The target was a DUF551 domain-containing protein from Pseudomonas.

Target sequence: MSQWIKCSDRLPGDELDGMMVIVAVQHCRRGLIAEADIWRKGKRKGSFDFWSKATHWQPLPAPPDADELEQQAQHQGKAVKP

Starting antibody Fv, numbered sequentially along each chain: VH: QVQLQESGPGLVKPSETLSLTCTVSGFLSIEYSYHWVRQAPGKGLEWLGVIRLFGASKYNTPFTSRLTISVDTSKNQFSLKLSSVTAADTAVYYCARSYWLAFDHWGQGTLVTVSS VL: EIVLTQSPDFQSVTPKEKVTITCRASQSVDDFLHWYQQKPDQSPKLLIKHATTLVSGIPSRFSGSGSGTDFTLTINSLEAEDAATYYCQQTDSAVWTFGQGTKLEIK

Folding the sequences together gives this model.
């Protein structure tokens, strides 16, 4: 299941520089929202590209595996051969 | 080289809505954020707000009730609407693009005068 | 709200001299501070990003230093074309702010 990481506990690592993550932010009009953002590493300290003061983040979910895609294709009436 | 260009009326009556559009050469990209900044005559720079493609916008605190920033990706444009204007809203309005928080390209600016 | 205070507000300087402009933040902004140049009747132009990084195409006589609350823009060997107003900007908080500006004139 998705698990929020507090930015106060740990920020994205250097391997995520330039990569999308999901952030949680308190929006002035919409309340608490979740959005995609880009992580940027810095010389001393990195930040998110748009929501610089996001409170939580998480990695993008892994893509579905081959078994999930095969089951989905069978539901749609298509056979997927390995 | 990307270029930004503001367009819209130079004169707006008090209590009406100020409406400006910024046209971006090339295409809008999720790698950048798109801002409005203004400068009253003889005064400094004031950040108004920002939008990113497919995301929420952010506004400077005094403007949260009157300002809307929007984007039209099919026209490579983003826009500003500021409702209920007064003479205090008279300024040069700039659109700008940022990469990782720094405003690396600015439009030439357009003067908007709020007057009867 | 983070207030940026620049010093001086105005300075008249001789060409080829070294000029320093300071920006002090009311609280730490780490290195999320940027410098802009605005010539009369022109839009601002980014000079220095993230406190110390010179932007491509900006002359090497410009440099930035500092972190936290105290920042400096330095112009070595001032040229006549550097007559302008200079602004610092912080982007560490939810609401971004500019300093009040420093106007340089050439004698």
């Amino acid at each position: 299941m998705s698990q929020w990481i507090k930015c106060s506990d740990r920020l994205p690592g250097d391997e995520l520089d330039g990569m999308m993550v999901i952030v949680a932010v308190q929006h002035c009009r919409r309340g608490l929202i979740a959005e995609a953002d880009i992580w940027r590493k810095g010389k001393r300290k990195g930040s998110f590209d748009f929501w610089s003061k996001a409170t939580h983040w998480q990695p993008l979910p892994a893509p579905p595996d081959a078994d999930e895609l095969e089951q989905q294709a069978q539901h749609q009436g298509k056979a997927v051969k390995p | 080289q990307v270029q930004l260009q503001e367009s819209g009326p130079g004169l707006v009556k008090p209590s009406e809505t100020l409406s400006l559009t910024c046209t971006v050469s090339g295409f809008l990209s999720i790698e950048y954020s798109y801002h409005w900044v203004r400068q009253a005559p003889g005064k400094g720079l004031e950040w108004l707000g920002v939008i990113r493609l497919f995301g929420a916008s952010k506004y400077n605190t005094p403007f949260t009730s009157r300002l809307t920033i929007s984007v039209d990706t099919s026209k490579n444009q983003f826009s500003l609407k500021l409702s209920s204007v007064t003479a205090a809203d008279t300024a040069v309005y700039y659109c700008a693009r940022s990469y990782w928080l720094a405003f690396d390209h600015w439009g030439q600016g357009t003067l908007v005068t709020v007057s009867s | 709200e983070i207030v940026l205070t620049q010093s001086p507000d105005f300075q008249s300087v001789t060409p080829k001299e070294k000029v320093t402009i300071t920006c002090r933040a009311s609280q730490s902004v780490d290195d999320f501070l940027h410098w802009y140049q605005q010539k009369p009747d022109q839009s601002p132009k980014l000079l220095i990003k993230h406190a110390t990084t010179l932007v491509s195409g900006i002359p090497s006589r410009f440099s930035g230093s500092g972190s936290g609350t105290d920042f400096t823009l330095t112009i070595n060997s001032l040229e006549a074309e550097d007559a302008a107003t200079y602004y610092c900007q912080q982007t560490d908080s939810a609401v971004w702010t500019f300093g009040q500006g420093t106007k340089l004139e050439i004698k």

Nothing was measured in a laboratory: every structure and every outcome here was a computed prediction.

The first variant carried VL S93V, and modeling suggested that the binder retained its affinity for the target. In CDR-L3, the serine had only grazed target S52 and K53, and the valine grazed K53 alone. Next door, VL D92 traded a backbone hydrogen bond to target K53 for one to S52. A side chain so lightly engaged probably had little to lose with its hydroxyl. The starting sequence remained the working design.

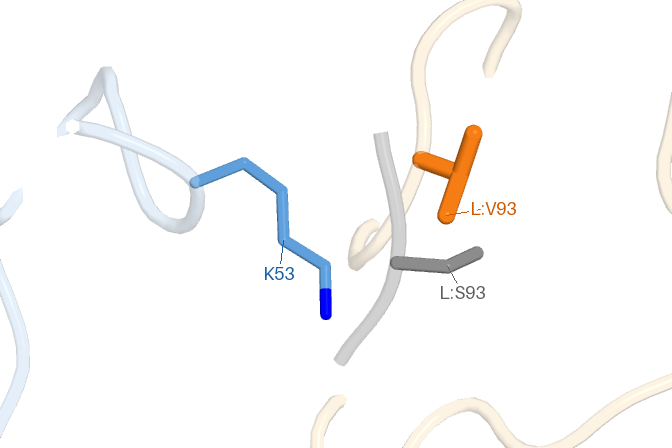
VL S93V is shown beside target K53, with the old side chain in gray, the new one in orange and the target in blue. Each close-up shows one of several predicted models, with close polar atoms joined by dashes; the description keeps to bonds found in a majority of the models.

Following VL D31N in CDR-L1, the binder was predicted to bind about as tightly as the working design. Aspartate and asparagine both made only glancing contact with target R44. An aspartate near an arginine can look important, but this pair had formed no salt bridge, which may be why removing the charge mattered so little. The change was not kept.

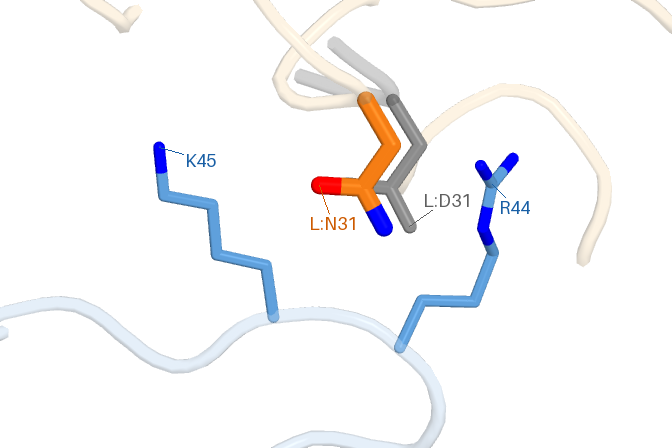
VL D31N is shown with target R44 and K45.

After VH W100Q in CDR-H3, the binder showed a computed loss in affinity relative to the working design. The tryptophan had rested against target R40 and G42, hydrogen-bonded to S47 and made a backbone hydrogen bond to D49. With glutamine, the complex could not be modeled reliably, so there were no new contacts to read. Glutamine can donate a hydrogen bond, but it presumably could not replace the broad face of the indole ring. The tryptophan stayed.

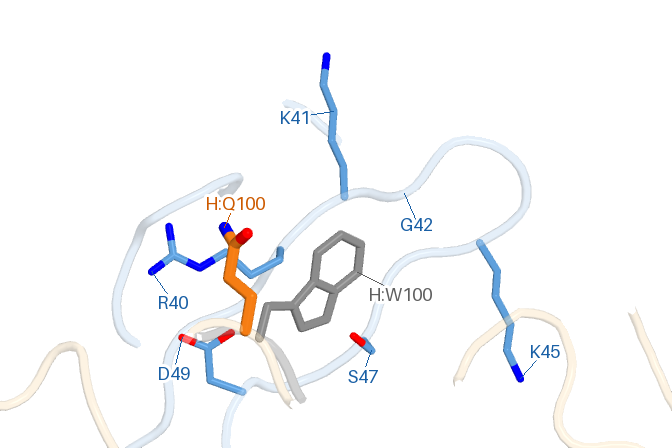
VH W100Q is shown among target R40, G42, S47 and D49.

Modeling suggested that, upon VL A94D, the binder gained affinity for the target. The alanine in CDR-L3 had barely reached target K53, whereas the aspartate packed against target W51, and neighboring VL S93 gained a backbone hydrogen bond to target S52. No salt bridge appeared despite the new charge, so the benefit may have come from a closer fit between the two loops. This variant became the working design.

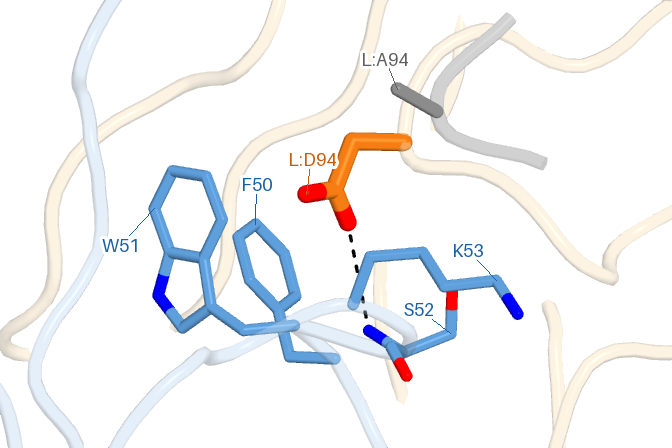
VL A94D is shown beside target F50, W51, S52 and K53.

Following VH W100E, the binder was expected to bind far less tightly than the new working design. No trustworthy arrangement of the complex emerged to replace the tryptophan's contacts with target R40, G42, S47 and D49. Glutamate might seem a natural partner for R40, but it removed the aromatic surface and may also have brought a negative charge too close to D49. The change was dropped.

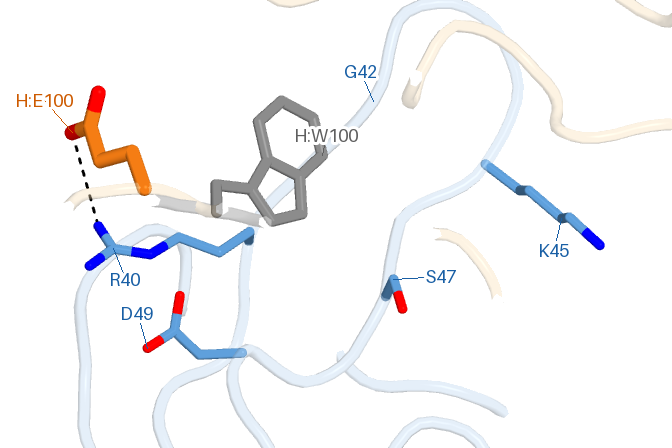
VH W100E is shown with target R40, G42, K45, S47 and D49.

After VL D94G, the binder showed a predicted loss in affinity. The glycine made a backbone hydrogen bond to target S52, but the one from VL S93 disappeared, as did the aspartate's packing against target W51. Glycine has no side chain to pack and allows the backbone more freedom, and either could have loosened CDR-L3. The working design kept VL D94.

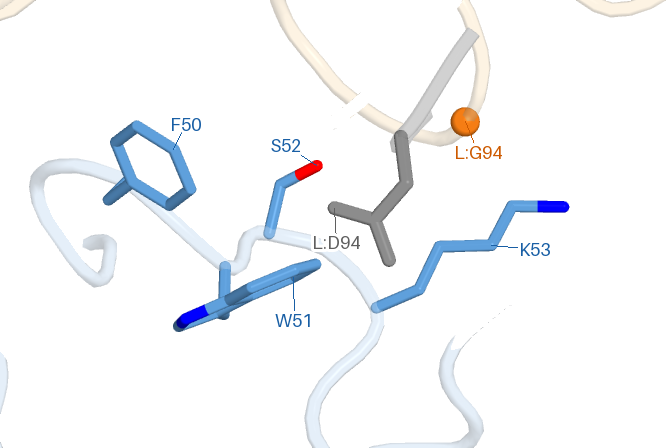
VL D94G is shown next to target F50, W51, S52 and K53.

Modeling indicated that VH L101K raised the binder's affinity for the target. The leucine in CDR-H3 had only brushed target S47, F48 and D49. The lysine hydrogen-bonded to S47, S52 and the backbone of F48, and lay against D49. A long side chain ending in a charged hydrogen-bond donor apparently suited this oxygen-rich loop better than a hydrocarbon did.

Other contacts shifted too. VH W100 exchanged its hydrogen bonds to target S47 and D49 for packing against them, VL H50 gained a backbone hydrogen bond to target K43, and VL S93 lost its bond to target S52. VH L101K joined VL A94D in the working design.

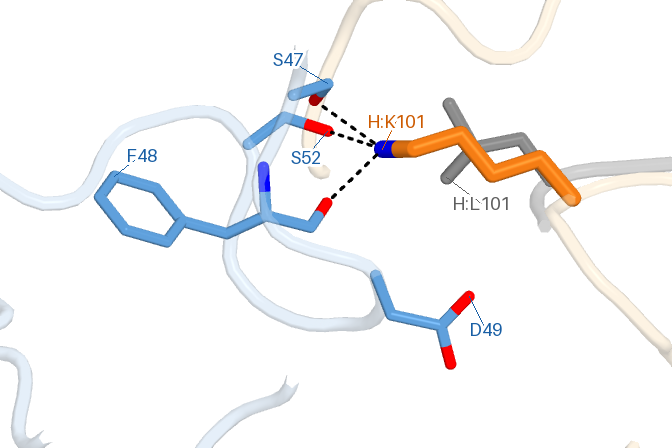
VH L101K is shown with target S47, F48, D49 and S52.

Following VH K101H and VL D92T together, the binder was predicted to bind less tightly. The histidine hydrogen-bonded to the backbone of target F48 and D49 but lacked the lysine's bonds to S47 and S52. VH W100 also lost its packing against target S47 and VL H50 its bond to K43, although VH A56 gained contact with W51. At VL position 92, both residues merely skimmed target S52 and K53. The shorter, mostly neutral histidine seemed the likelier cause, but the two changes were not tested separately. Neither was kept.

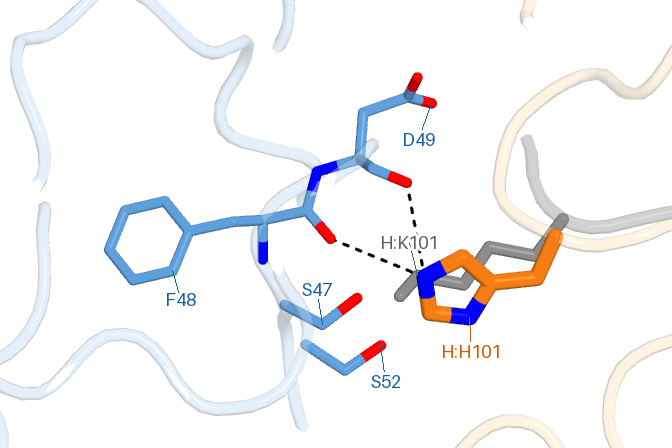
VH K101H is shown beside target S47, F48, D49 and S52.

After VH S57R in CDR-H2, the modeled affinity fell below that of the working design. The serine had made a backbone hydrogen bond to target H27, while the arginine lost it and hardly touched F50 and W51. VH A56 gained packing against target F50 but lost its backbone bond to E35, and the packing of VH S33 against F50 and VH Y59 against R29 also went. Such scattered losses suggested that the bulky side chain had displaced the loop. The serine was retained.

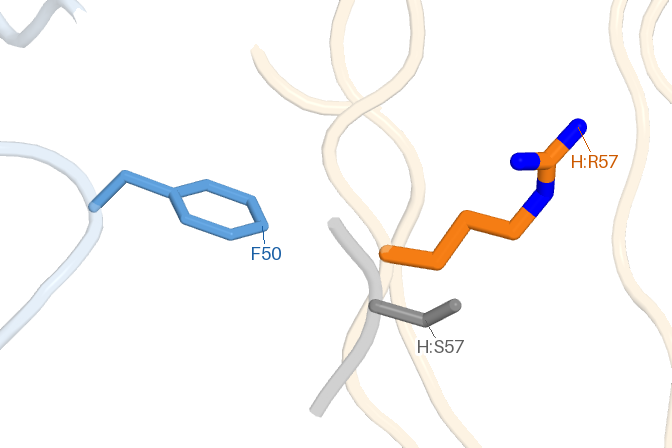
VH S57R is shown near target F50.

Modeling suggested that, upon VL F32E, the binder lost affinity for the target. The phenylalanine in CDR-L1 had packed against target S47, and the glutamate hydrogen-bonded to it instead. Meanwhile, VH Y99 lost its packing against target R40, and VH W100 its packing against S47 and D49. The ring may therefore have helped to support CDR-H3, a role that a new hydrogen bond could not fill. The variant was set aside.

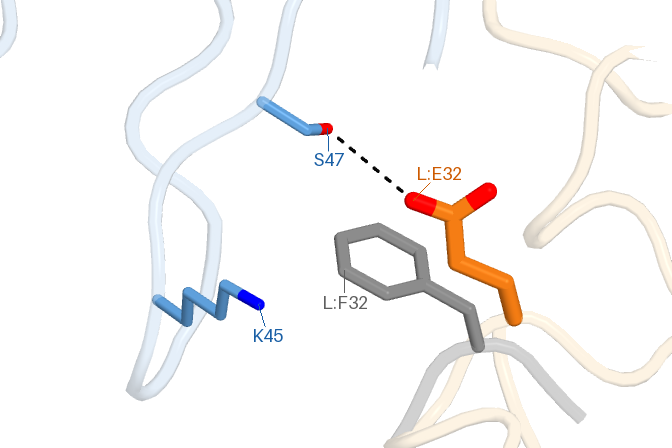
VL F32E is shown with target K45 and S47.

Following VL D94G, now made with VH K101 in place, the binder was expected to bind far less tightly than the working design. In this setting the aspartate had packed against target W51 and S52 and hydrogen-bonded to the backbone of S52 and K53, whereas glycine scarcely reached S52 and K53. VL D92 gained a backbone bond to target S52, but VH K101 lost its bond to that residue and VH S33 came away from F50. The same change cost more than before, plausibly because the aspartate now did more and shared a target residue with the lysine. VL D94 stayed.

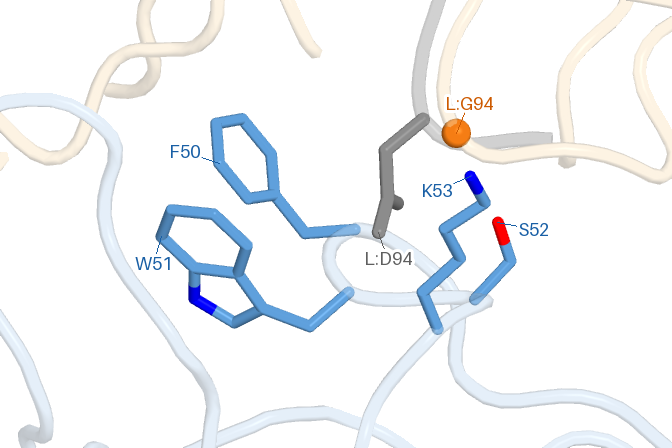
VL D94G is shown alongside target F50, W51, S52 and K53.

After VH A56M in CDR-H2, the binder showed predicted parity in affinity with the working design. The methionine preserved the alanine's packing against target H27 and its backbone hydrogen bond to E35, and added packing against R30, I33 and E35. The contacts did not explain why this larger footprint brought no gain. The position had room for methionine, but the working design kept alanine.

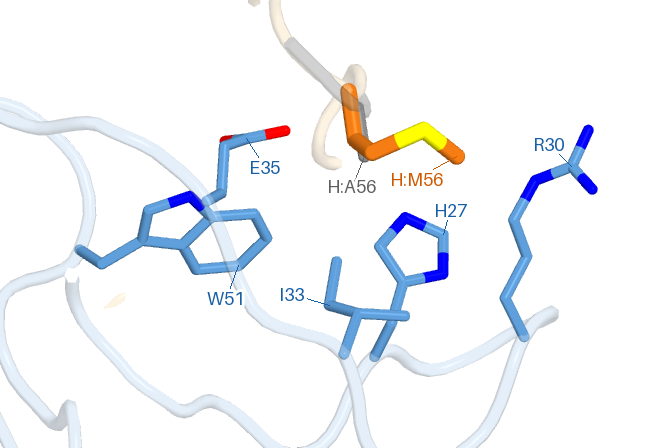
VH A56M is shown among target H27, R30, I33, E35 and W51.

Modeling suggested that the binder held on to its affinity upon VL T53V in CDR-L2. The threonine had hydrogen-bonded to target K43, while valine, similar in shape but lacking the hydroxyl, made no lasting contact. The backbone bond from VL H50 to K43 went as well. Hydrogen bonds to a flexible loop lysine compete with water and may have been worth little here. The change was not carried forward.

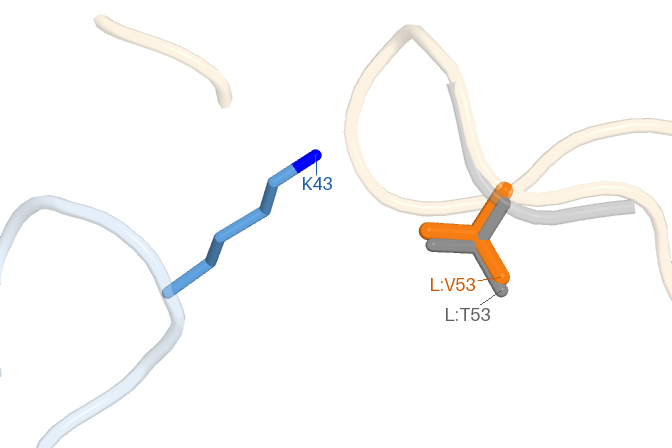
VL T53V is shown beside target K43.

Following VH W100E, this time next to VH K101, the binder was predicted to bind far less tightly. The tryptophan had lain against target R40, S47 and D49, but the glutamate found no stable contact. VH Y99 lost its packing against R40, and VH K101 its hydrogen bonds to S47 and S52. The adjacent positive charge thus offered no rescue, and the tryptophan seemed to help position its neighbors on both sides. The working design was unchanged.

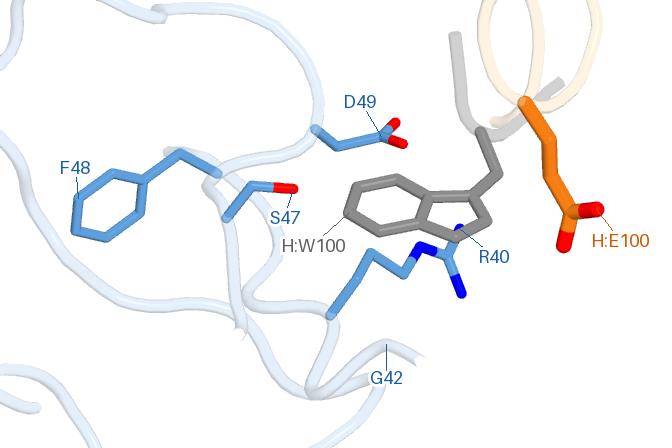
VH W100E is shown with target R40, G42, S47, F48 and D49.

After VH W100Y, the binder showed a computed drop in affinity relative to the working design. The tyrosine still packed against target R40 but no longer against S47 or D49, while VL S93 regained a backbone hydrogen bond to target S52. Taken with the glutamine and glutamate variants, this suggested that an aromatic ring alone was insufficient and that the size and shape of the indole mattered. The tryptophan was kept.

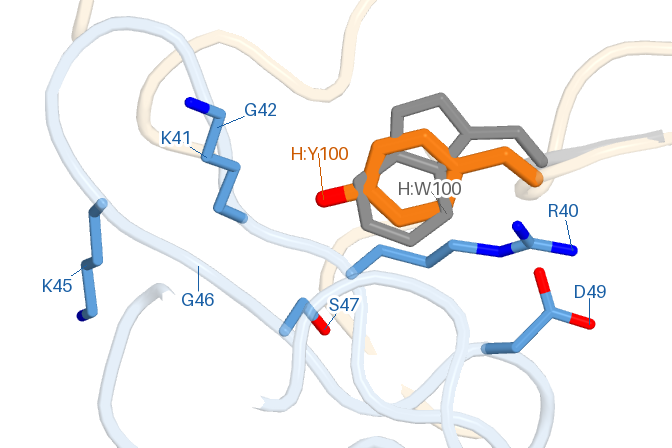
VH W100Y is shown near target R40, G42, K45, S47 and D49.

Modeling suggested that, upon VH L53V and VH S57A together, the binder gained affinity for the target. Both lay in CDR-H2. Neither leucine nor valine at position 53 made steady contact with the target, and the alanine kept the serine's backbone hydrogen bond to target H27. The differences appeared elsewhere: VH I30 and F54 gained packing against target M20, and F54 also against A36, while VH R52 lost its packing against D37. The smaller side chains may have let the loops settle against the target's strands, though neither change could be credited alone. Both entered the working design.

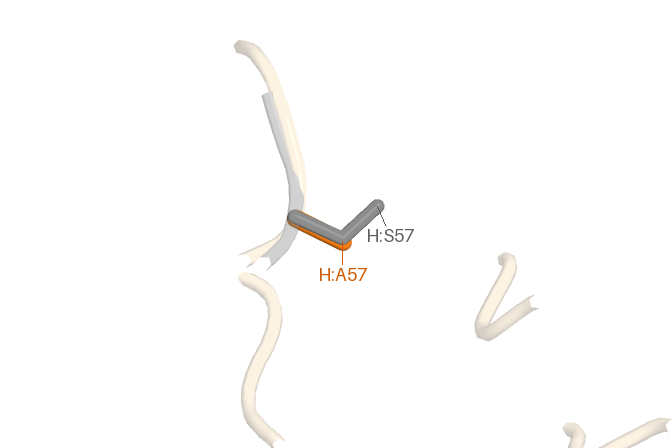
VH S57A is shown with no target residue close enough to be drawn.

That variant was the best overall, with a predicted affinity far above that of the start. It combined VL A94D with VH L53V, S57A and L101K.

Final design: VH: QVQLQESGPGLVKPSETLSLTCTVSGFLSIEYSYHWVRQAPGKGLEWLGVIRVFGAAKYNTPFTSRLTISVDTSKNQFSLKLSSVTAADTAVYYCARSYWKAFDHWGQGTLVTVSS VL: EIVLTQSPDFQSVTPKEKVTITCRASQSVDDFLHWYQQKPDQSPKLLIKHATTLVSGIPSRFSGSGSGTDFTLTINSLEAEDAATYYCQQTDSDVWTFGQGTKLEIK

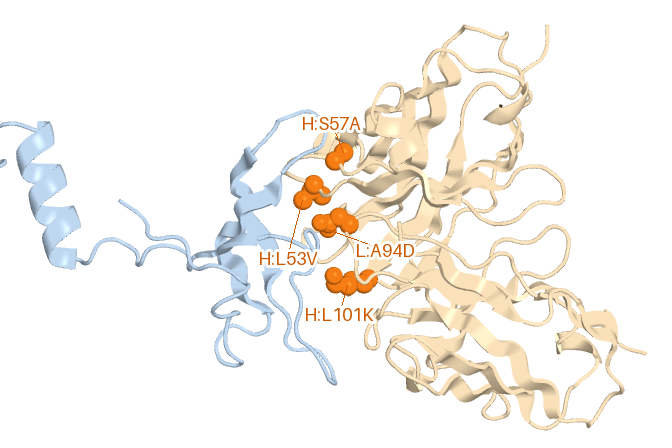
The whole final complex is shown with the target in pale blue, the binder in pale orange and the side chains that differ from the start as orange spheres.

Taken together, the predictions favored a binder that met the target loop from R40 to K53 with both aromatic surface and well-placed polar groups. That meant tryptophan at VH 100 and phenylalanine at VL 32 for packing, lysine at VH 101 to donate hydrogen bonds to target S47, F48 and S52, and aspartate at VL 94 to engage target W51 through K53. In CDR-H2 they favored small residues, with valine at VH 53 paired with alanine at VH 57. The final model also placed VH R52 in salt bridges with target E35 and D37, and VH S33, V50, R52 and K58 around target F50, although those positions were never varied.

The predictions disfavored replacing VH W100, especially with an acid, as well as glutamate at VL 32, glycine at VL 94 and a bulky arginine at VH 57. They were largely indifferent to the changes tried at VL 31, 53 and 93 and at VH 56. In general, they favored side chains that added contacts while leaving the central packing of neighboring residues in place.